# Designing a minibinder against the ATP synthase epsilon chain

A site made largely of β-strands poses a chemical problem. Greasy side chains lie beside hydroxyls and carboxylates, and a binder must cover the first without stranding the second away from water. Here the target was the ATP synthase epsilon chain from Actinomycetota, and the binder a helical protein of 63 residues. Every structure and effect on binding below is a prediction model's presumably reasonable guess, and none was measured.

Target sequence: MSTIKVSLLATDRAVWQGQARIVVLRTLDGELGILAGHVPMLSSLAIGPVFITTESGEKVAAAVHGGFVTVDHNEVTIFAQRCELKDEIDIAKATAALSTQDNPEKLKRNQVRLAVANS

Starting binder: MTVDEVSELLRDRLTPEEFEDFRKLVKIAKKEKLSESAVRGLFKFYGIDDEEIFQLMMKALKQ

Here is the predicted structure of the unmutated complex.
Amino acid sequence: MSTIKVSLLATDRAVWQGQARIVVLRTLDGELGILAGHVPMLSSLAIGPVFITTESGEKVAAAVHGGFVTVDHNEVTIFAQRCELKDEIDIAKATAALSTQDNPEKLKRNQVRLAVANS
Amino acid sequence: MTVDEVSELLRDRLTPEEFEDFRKLVKIAKKEKLSESAVRGLFKFYGIDDEEIFQLMMKALKQ
């Protein structure tokens, strides 16, 4: 029954806010699922997907390109350096970037974009 | 003090890139009316443990 209040923020905008049953994300230490009752934490985020299952059961997916997450008193705040919702991802552009990238970090970002777009 | 004025107190404690990101994030924190715990997490992430400056920021965010 309990939910968490989720704010997914980037430096340029609030990307998504709402009540959720669970948030799954990638910290530098690995994948983490956050549910109501989670202990307070602060962690750095890897380049990776964020998956939110909303209060109604709807799925929200985003590509997050670094940042951090705070958890306290059933409030989850994700501070992303850059973030794209699933429906904001240009699949053709990301696919093309995979075949022309020689920068490992840019390759990772576009791999994550495609993973989110296909989720 | 405004959010920008409080942020300036931290410029010398952050790299230029960190400061730019911090400044943008506190403006979003004001717009979205983030909780004290979220703002404290933001300060902690940037290694800012100055309670006086934190309280100045909380006051500025509520204006």

The binder faced the target with helix 2, helix 3 and the loop between them. Each round mutated the running best, initially this starting design, and was compared with it.

## Round 1: S35P

S35P was predicted to impair binding. The binder's loop serine had hydrogen-bonded to target E75, whereas proline only rested against it. Proline cannot donate a hydrogen bond and restricts the backbone, and either may have mattered.

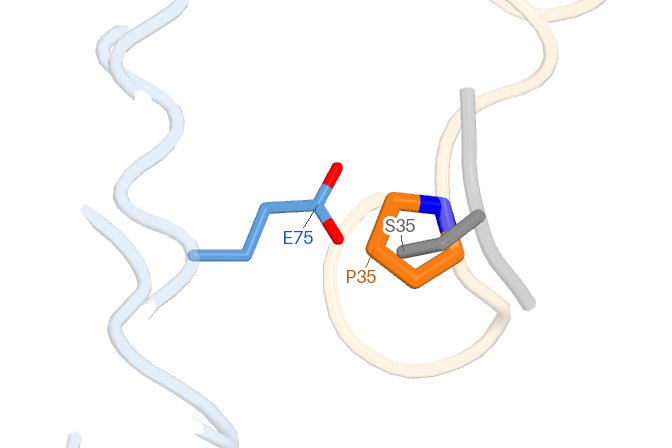
S35P beside target E75, with the old side chain gray, the new one orange and target residues blue. Dashes in these pictures mark polar contacts in a single prediction; the description keeps to bonds found in a majority of the models.

## Round 2: E32D, S37Q and F45E

With E32D, S37Q and F45E, the modelled interaction got much weaker, and no reliable pose emerged. The original residues had touched target A14, D72 and the L42/F68 pair, respectively. Putting a carboxylate against that greasy pair was plausibly costly, though F45E was never tested alone.

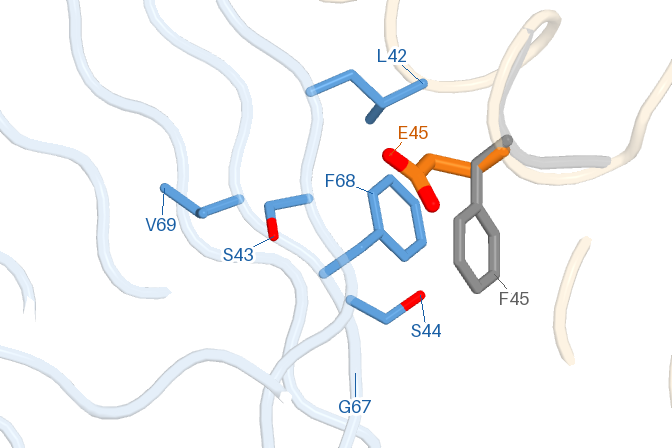
F45E laid onto the earlier pose, near target L42, S44 and F68.

## Round 3: K24R, L25M, L34P and G41S

Together, K24R, L25M, L34P and G41S were predicted to bind far worse. The binder could no longer be placed with confidence. Its L25 and L34 had both covered target F79, so hydrophobic packing may have suffered, but no single mutation could be blamed.

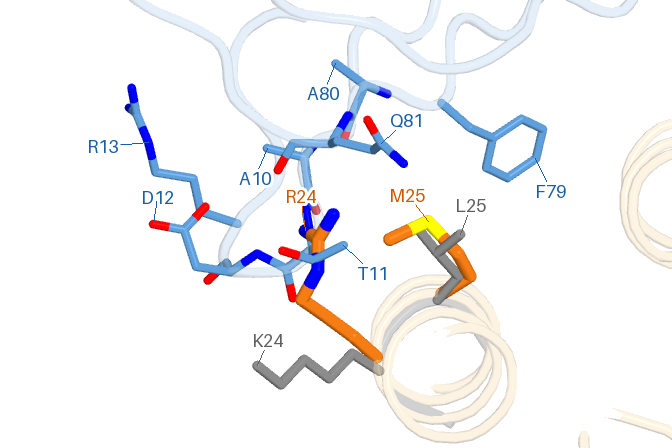
L25M and K24R laid onto the earlier pose, near target T11 and F79.

## Round 4: S7T

S7T left predicted binding essentially unchanged and was not kept. Neither serine nor threonine at this position in binder helix 1 made steady contact with the target.

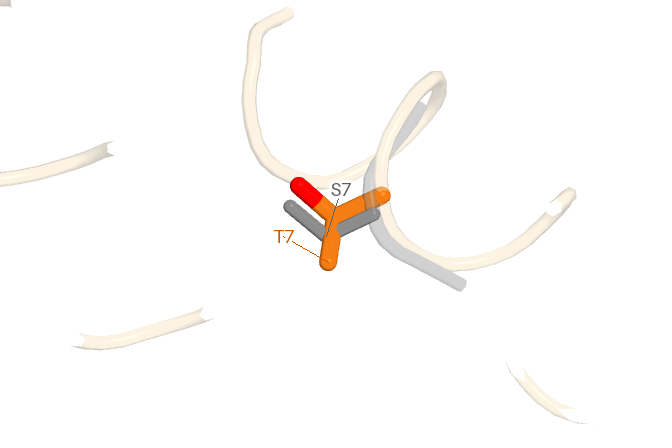
S7T, with no target residue close enough to draw.

## Round 5: K24R, A38G and L42M

K24R, A38G and L42M were predicted to impair binding severely, leaving the pose uncertain. Binder L42 had lain against target F68 and F79. A more flexible methionine there, or a helix-loosening glycine at 38, could have unsettled helix 3.

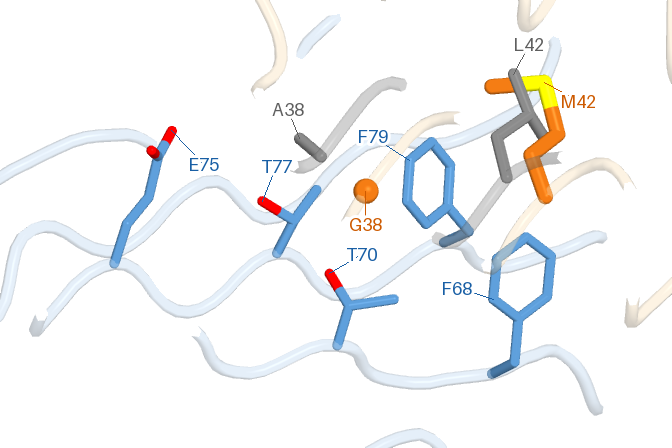
L42M and A38G near target F68, T77 and F79.

## Round 6: A38D

A38D made the modelled interaction much weaker. The alanine in binder helix 3 had only grazed target T70, E75, T77 and F79. Aspartate gained a hydrogen bond to T77 but brought its negative charge close to E75, and repulsion probably outweighed the new bond.

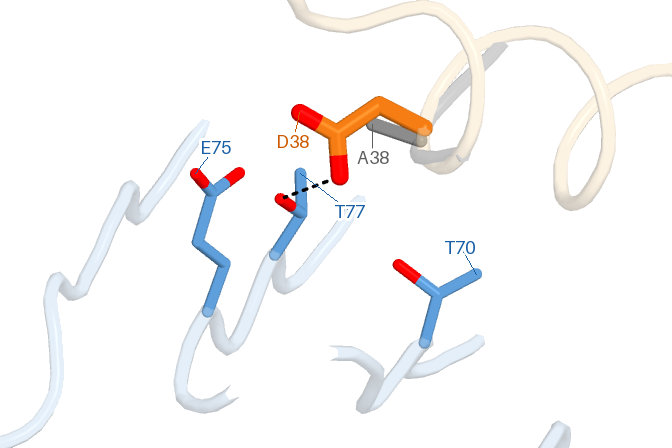
A38D among target T70, E75 and T77.

## Round 7: E32D

E32D alone was predicted to bind far worse. The shorter acid in helix 2 touched target Q17 instead of A14, and binder Y46 lost contact with target F68. With charge unchanged, reach or aspartate's poorer helix propensity may have been responsible.

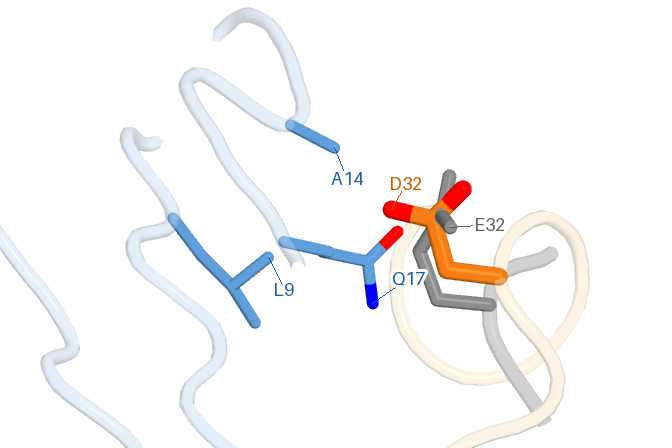
E32D near target L9, A14 and Q17.

## Round 8: K24R, S37D and K44Q

Predicted binding fell sharply with K24R, S37D and K44Q. Arginine kept the contact with target T11, while glutamine largely withdrew from target L42. Aspartate hydrogen-bonded to target H73 but sat beside target D72, a like-charge pairing that may have contributed.

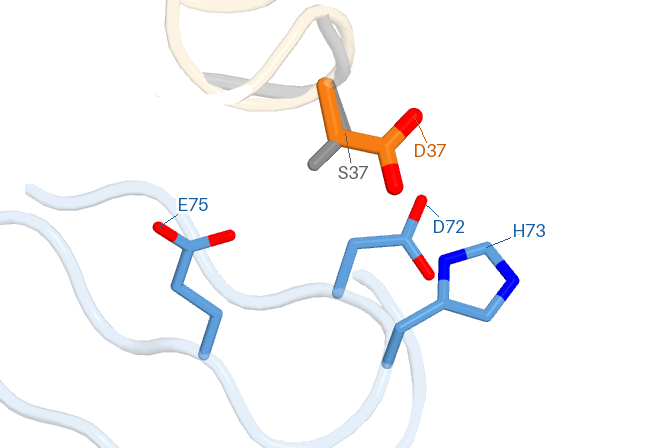
S37D near target D72, H73 and E75.

## Round 9: L25I

L25I was predicted to impair binding greatly, and gave no trustworthy pose. The leucine in helix 2 had touched target T11, F68 and F79. Isoleucine is similarly greasy but branches next to the backbone, which suggested that shape mattered here.

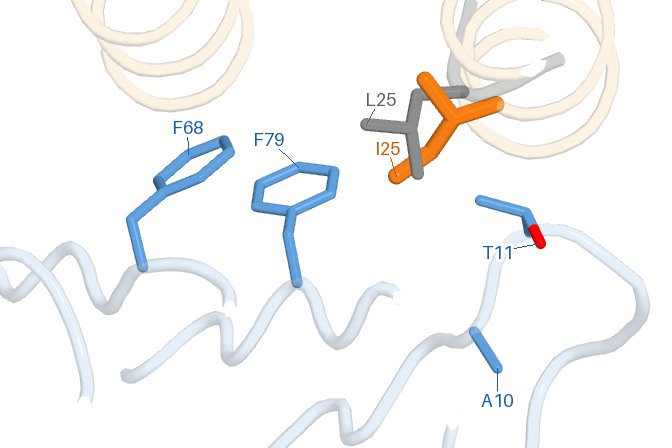
L25I near target T11, F68 and F79.

## Round 10: L25H

L25H was predicted to improve binding and became the running best. Histidine kept the contacts with target F68 and F79 while giving up T11. Its flat, partly polar ring may have suited aromatic neighbours bordered by polar groups, though the contacts alone did not explain the gain.

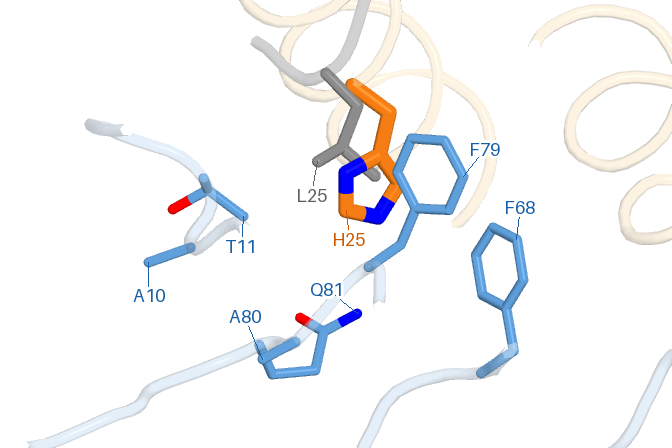
L25H near target F68, F79 and A80.

## Round 11: L34I, G41Y, F45L and Y46F

The combination of L34I, G41Y, F45L and Y46F was predicted to bind far worse, with no dependable pose. Binder G41 had skimmed target L42, F68 and T70, so tyrosine may not have fitted. Both binder aromatics touching target F68 changed too, leaving the cause unresolved.

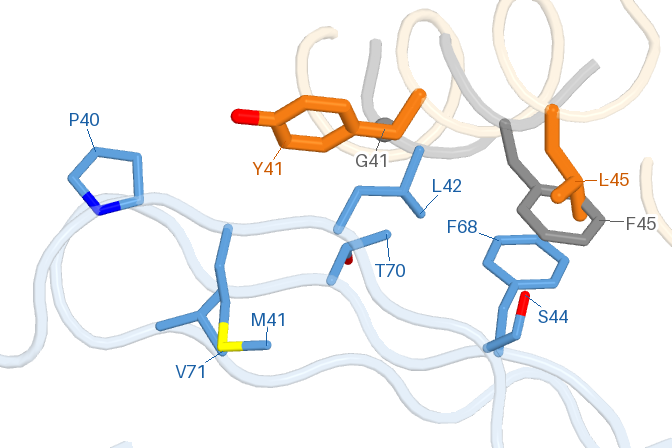
G41Y and F45L near target L42, F68 and T70.

## Round 12: A38Y

A38Y greatly weakened the modelled interaction, and the binder found no convincing placement. Alanine now sat against target T77, where a large ring probably lacked room.

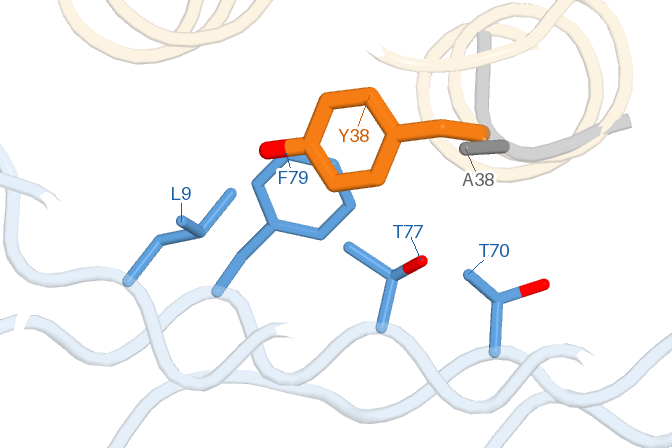
A38Y laid onto the earlier pose, near target T70, T77 and F79.

## Round 13: E32K, A38F and G41K

E32K, A38F and G41K were also predicted to impair binding heavily. The pose was again uncertain. Enlarging two small residues on the target-facing side of helix 3 suggested crowding, although the charge reversal beside target A14 could have contributed.

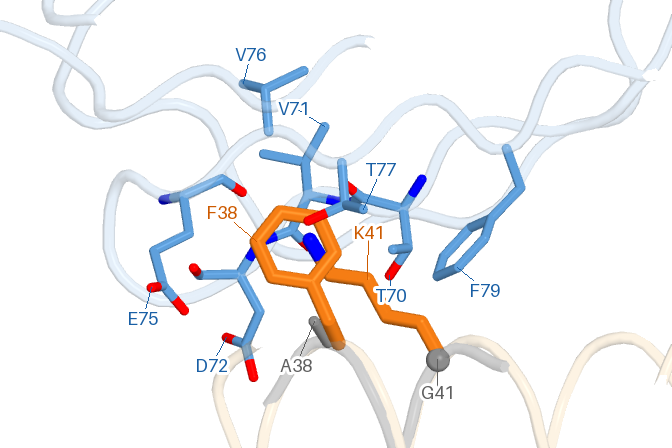
A38F and G41K laid onto the earlier pose, near target T70, D72 and T77.

## Round 14: H25F, E32R and Y46H

With H25F, E32R and Y46H, the binder was predicted to bind much worse. Phenylalanine kept target F79 but traded F68 for T11, arginine added a hydrogen bond to target Q17, and H46 still touched target F68. These contacts offered no clear explanation for so large a loss.

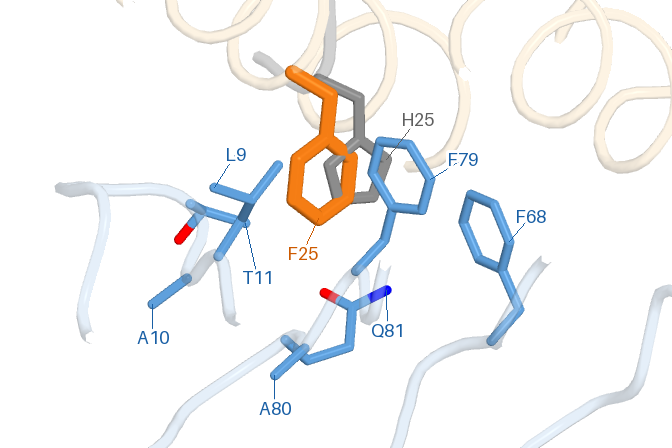
H25F near target T11, F68 and F79.

## Round 15: K24G, I28V and A29V

K24G, I28V and A29V strengthened the modelled interaction, and all three entered the running best. Glycine largely released target T11, which binder D21 and H25 now touched, and D21 hydrogen-bonded to target Q81. V28 added target D12 and A14 to its contacts with L9 and R13, while V29 reached target F79.

Binder H25 lost target F68, and binder L34 lost F79. Smaller side chains may have let helix 2 settle differently, but the credit belonged to the set.

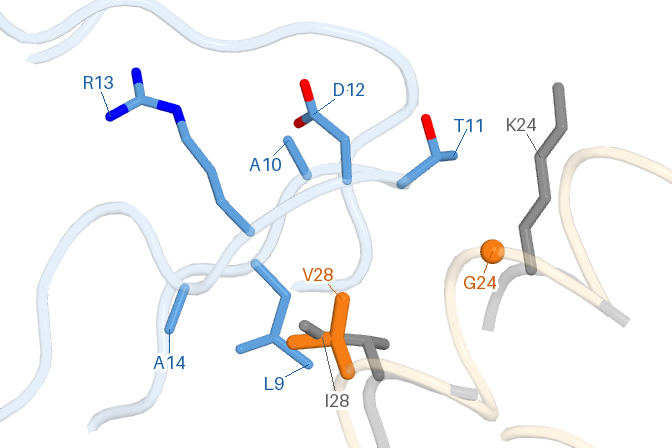
I28V and K24G along target L9 to A14.

## Round 16: V3I, L14M, S37V and A38T

V3I, L14M, S37V and A38T were predicted to bind worse. The first two lay away from the interface. Valine gave up serine's hydrogen bond to target D72, while threonine formed one to target T77 and touched F79. Binder V29 lost F79, perhaps because the added bulk shifted the fit.

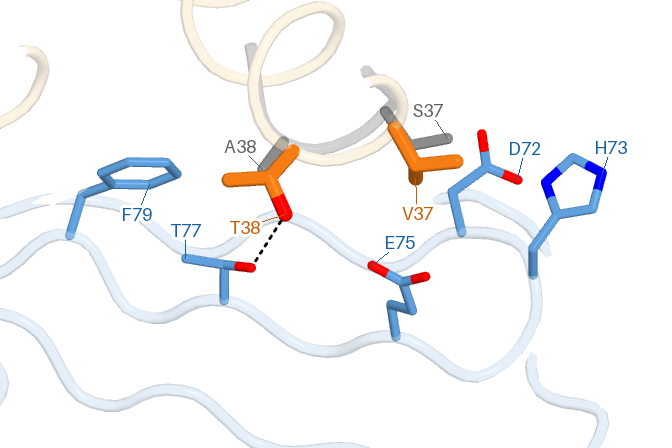
S37V and A38T near target D72, T77 and F79.

## Round 17: V26A, K27R, L34I and M58I

V26A, K27R, L34I and M58I were predicted to improve binding, giving a new running best. Only loop position 34 steadily touched the target, keeping L9 and releasing target S7. Binder A38 gained target F79, while binder S37 lost its hydrogen bond to target D72. Subtle repacking may have helped, but no mutation was isolated.

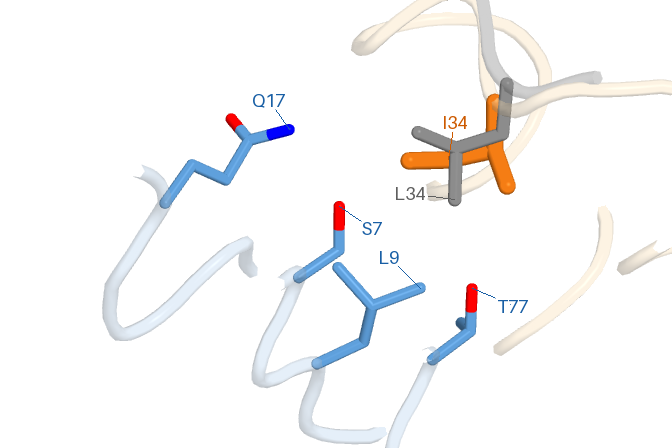
L34I near target S7, L9 and T77.

## Round 18: V28K

V28K made the modelled interaction far weaker. Lysine still touched target D12 and R13 but lost L9, and binder A38 and F45 lost target T77 and L42, respectively. Position 28 apparently needed a compact hydrophobic group against target L9.

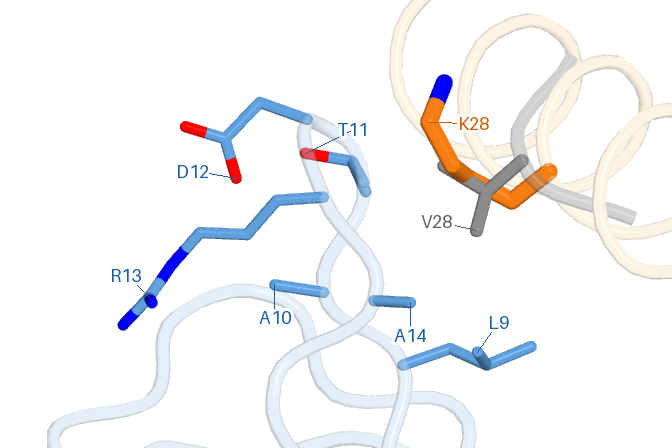
V28K near target L9, D12 and R13.

## Round 19: E20D, H25Q, V39A and L61I

E20D, H25Q, V39A and L61I were predicted to impair binding markedly. Of these, only position 25 steadily touched the target. Glutamine met target F68 and F79 but lacked histidine's contact with T11 and hydrogen bond to the A80 backbone, and binder D21 lost target T11 and Q81. Losing that network was a plausible cause, though the other mutations could have disturbed the fold.

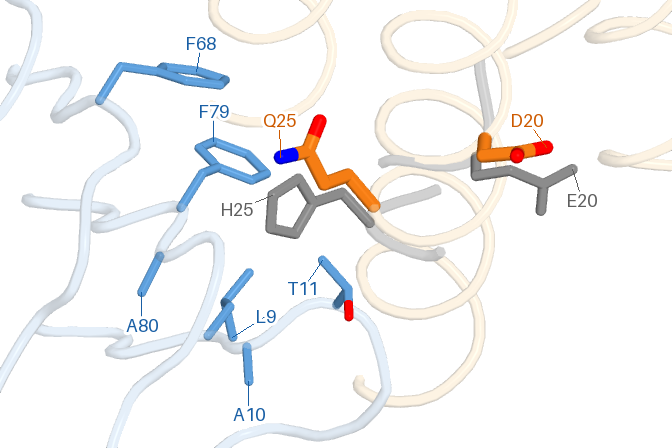
H25Q and E20D near target T11, F79 and A80.

## What this target wants from a binder

The best design overall came from round 17 and carried K24G, L25H, V26A, K27R, I28V, A29V, L34I and M58I. It was predicted to bind far better than the start, with a confidently modelled interface.

Final binder: MTVDEVSELLRDRLTPEEFEDFRGHARVVKKEKISESAVRGLFKFYGIDDEEIFQLMIKALKQ

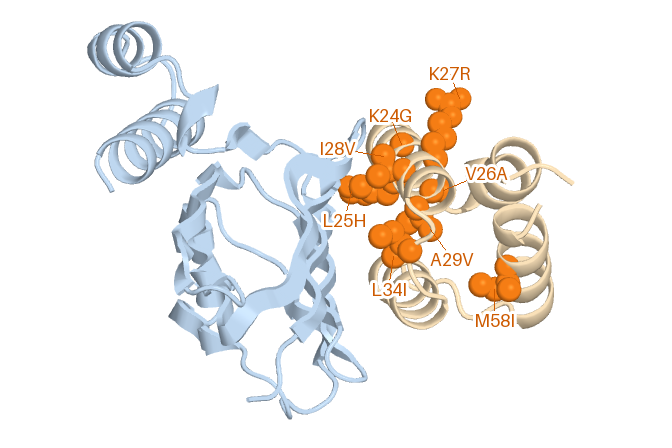
The final complex, with the target pale blue, the binder pale orange and side chains that differ from the start as orange spheres.

The predictions favored a hydrophobic centre. Binder V28 and I34 covered target L9, binder V29, A38 and L42 met target F79, and binder L42, F45 and Y46 gathered around target F68. Binder F45 and K44 also lay against target L42. At binder position 25, histidine was preferred, combining a ring against target F79 with a hydrogen bond to the A80 backbone.

Around the rim, the predictions favored binder D21 and S35 as hydrogen-bond partners for target Q81 and E75, a full-length glutamate at 32 against target A14, and a small, neutral serine at 37 beside target D72.

They argued against acids near target D72 and E75, proline at binder position 35, isoleucine at 25 and lysine at 28. Alanine at 38 and glycine at 41 were best left as they were, although the evidence for 41, as for 37, came only from combined mutations. Throughout, fit and charge appeared to count for more than an extra hydrogen bond.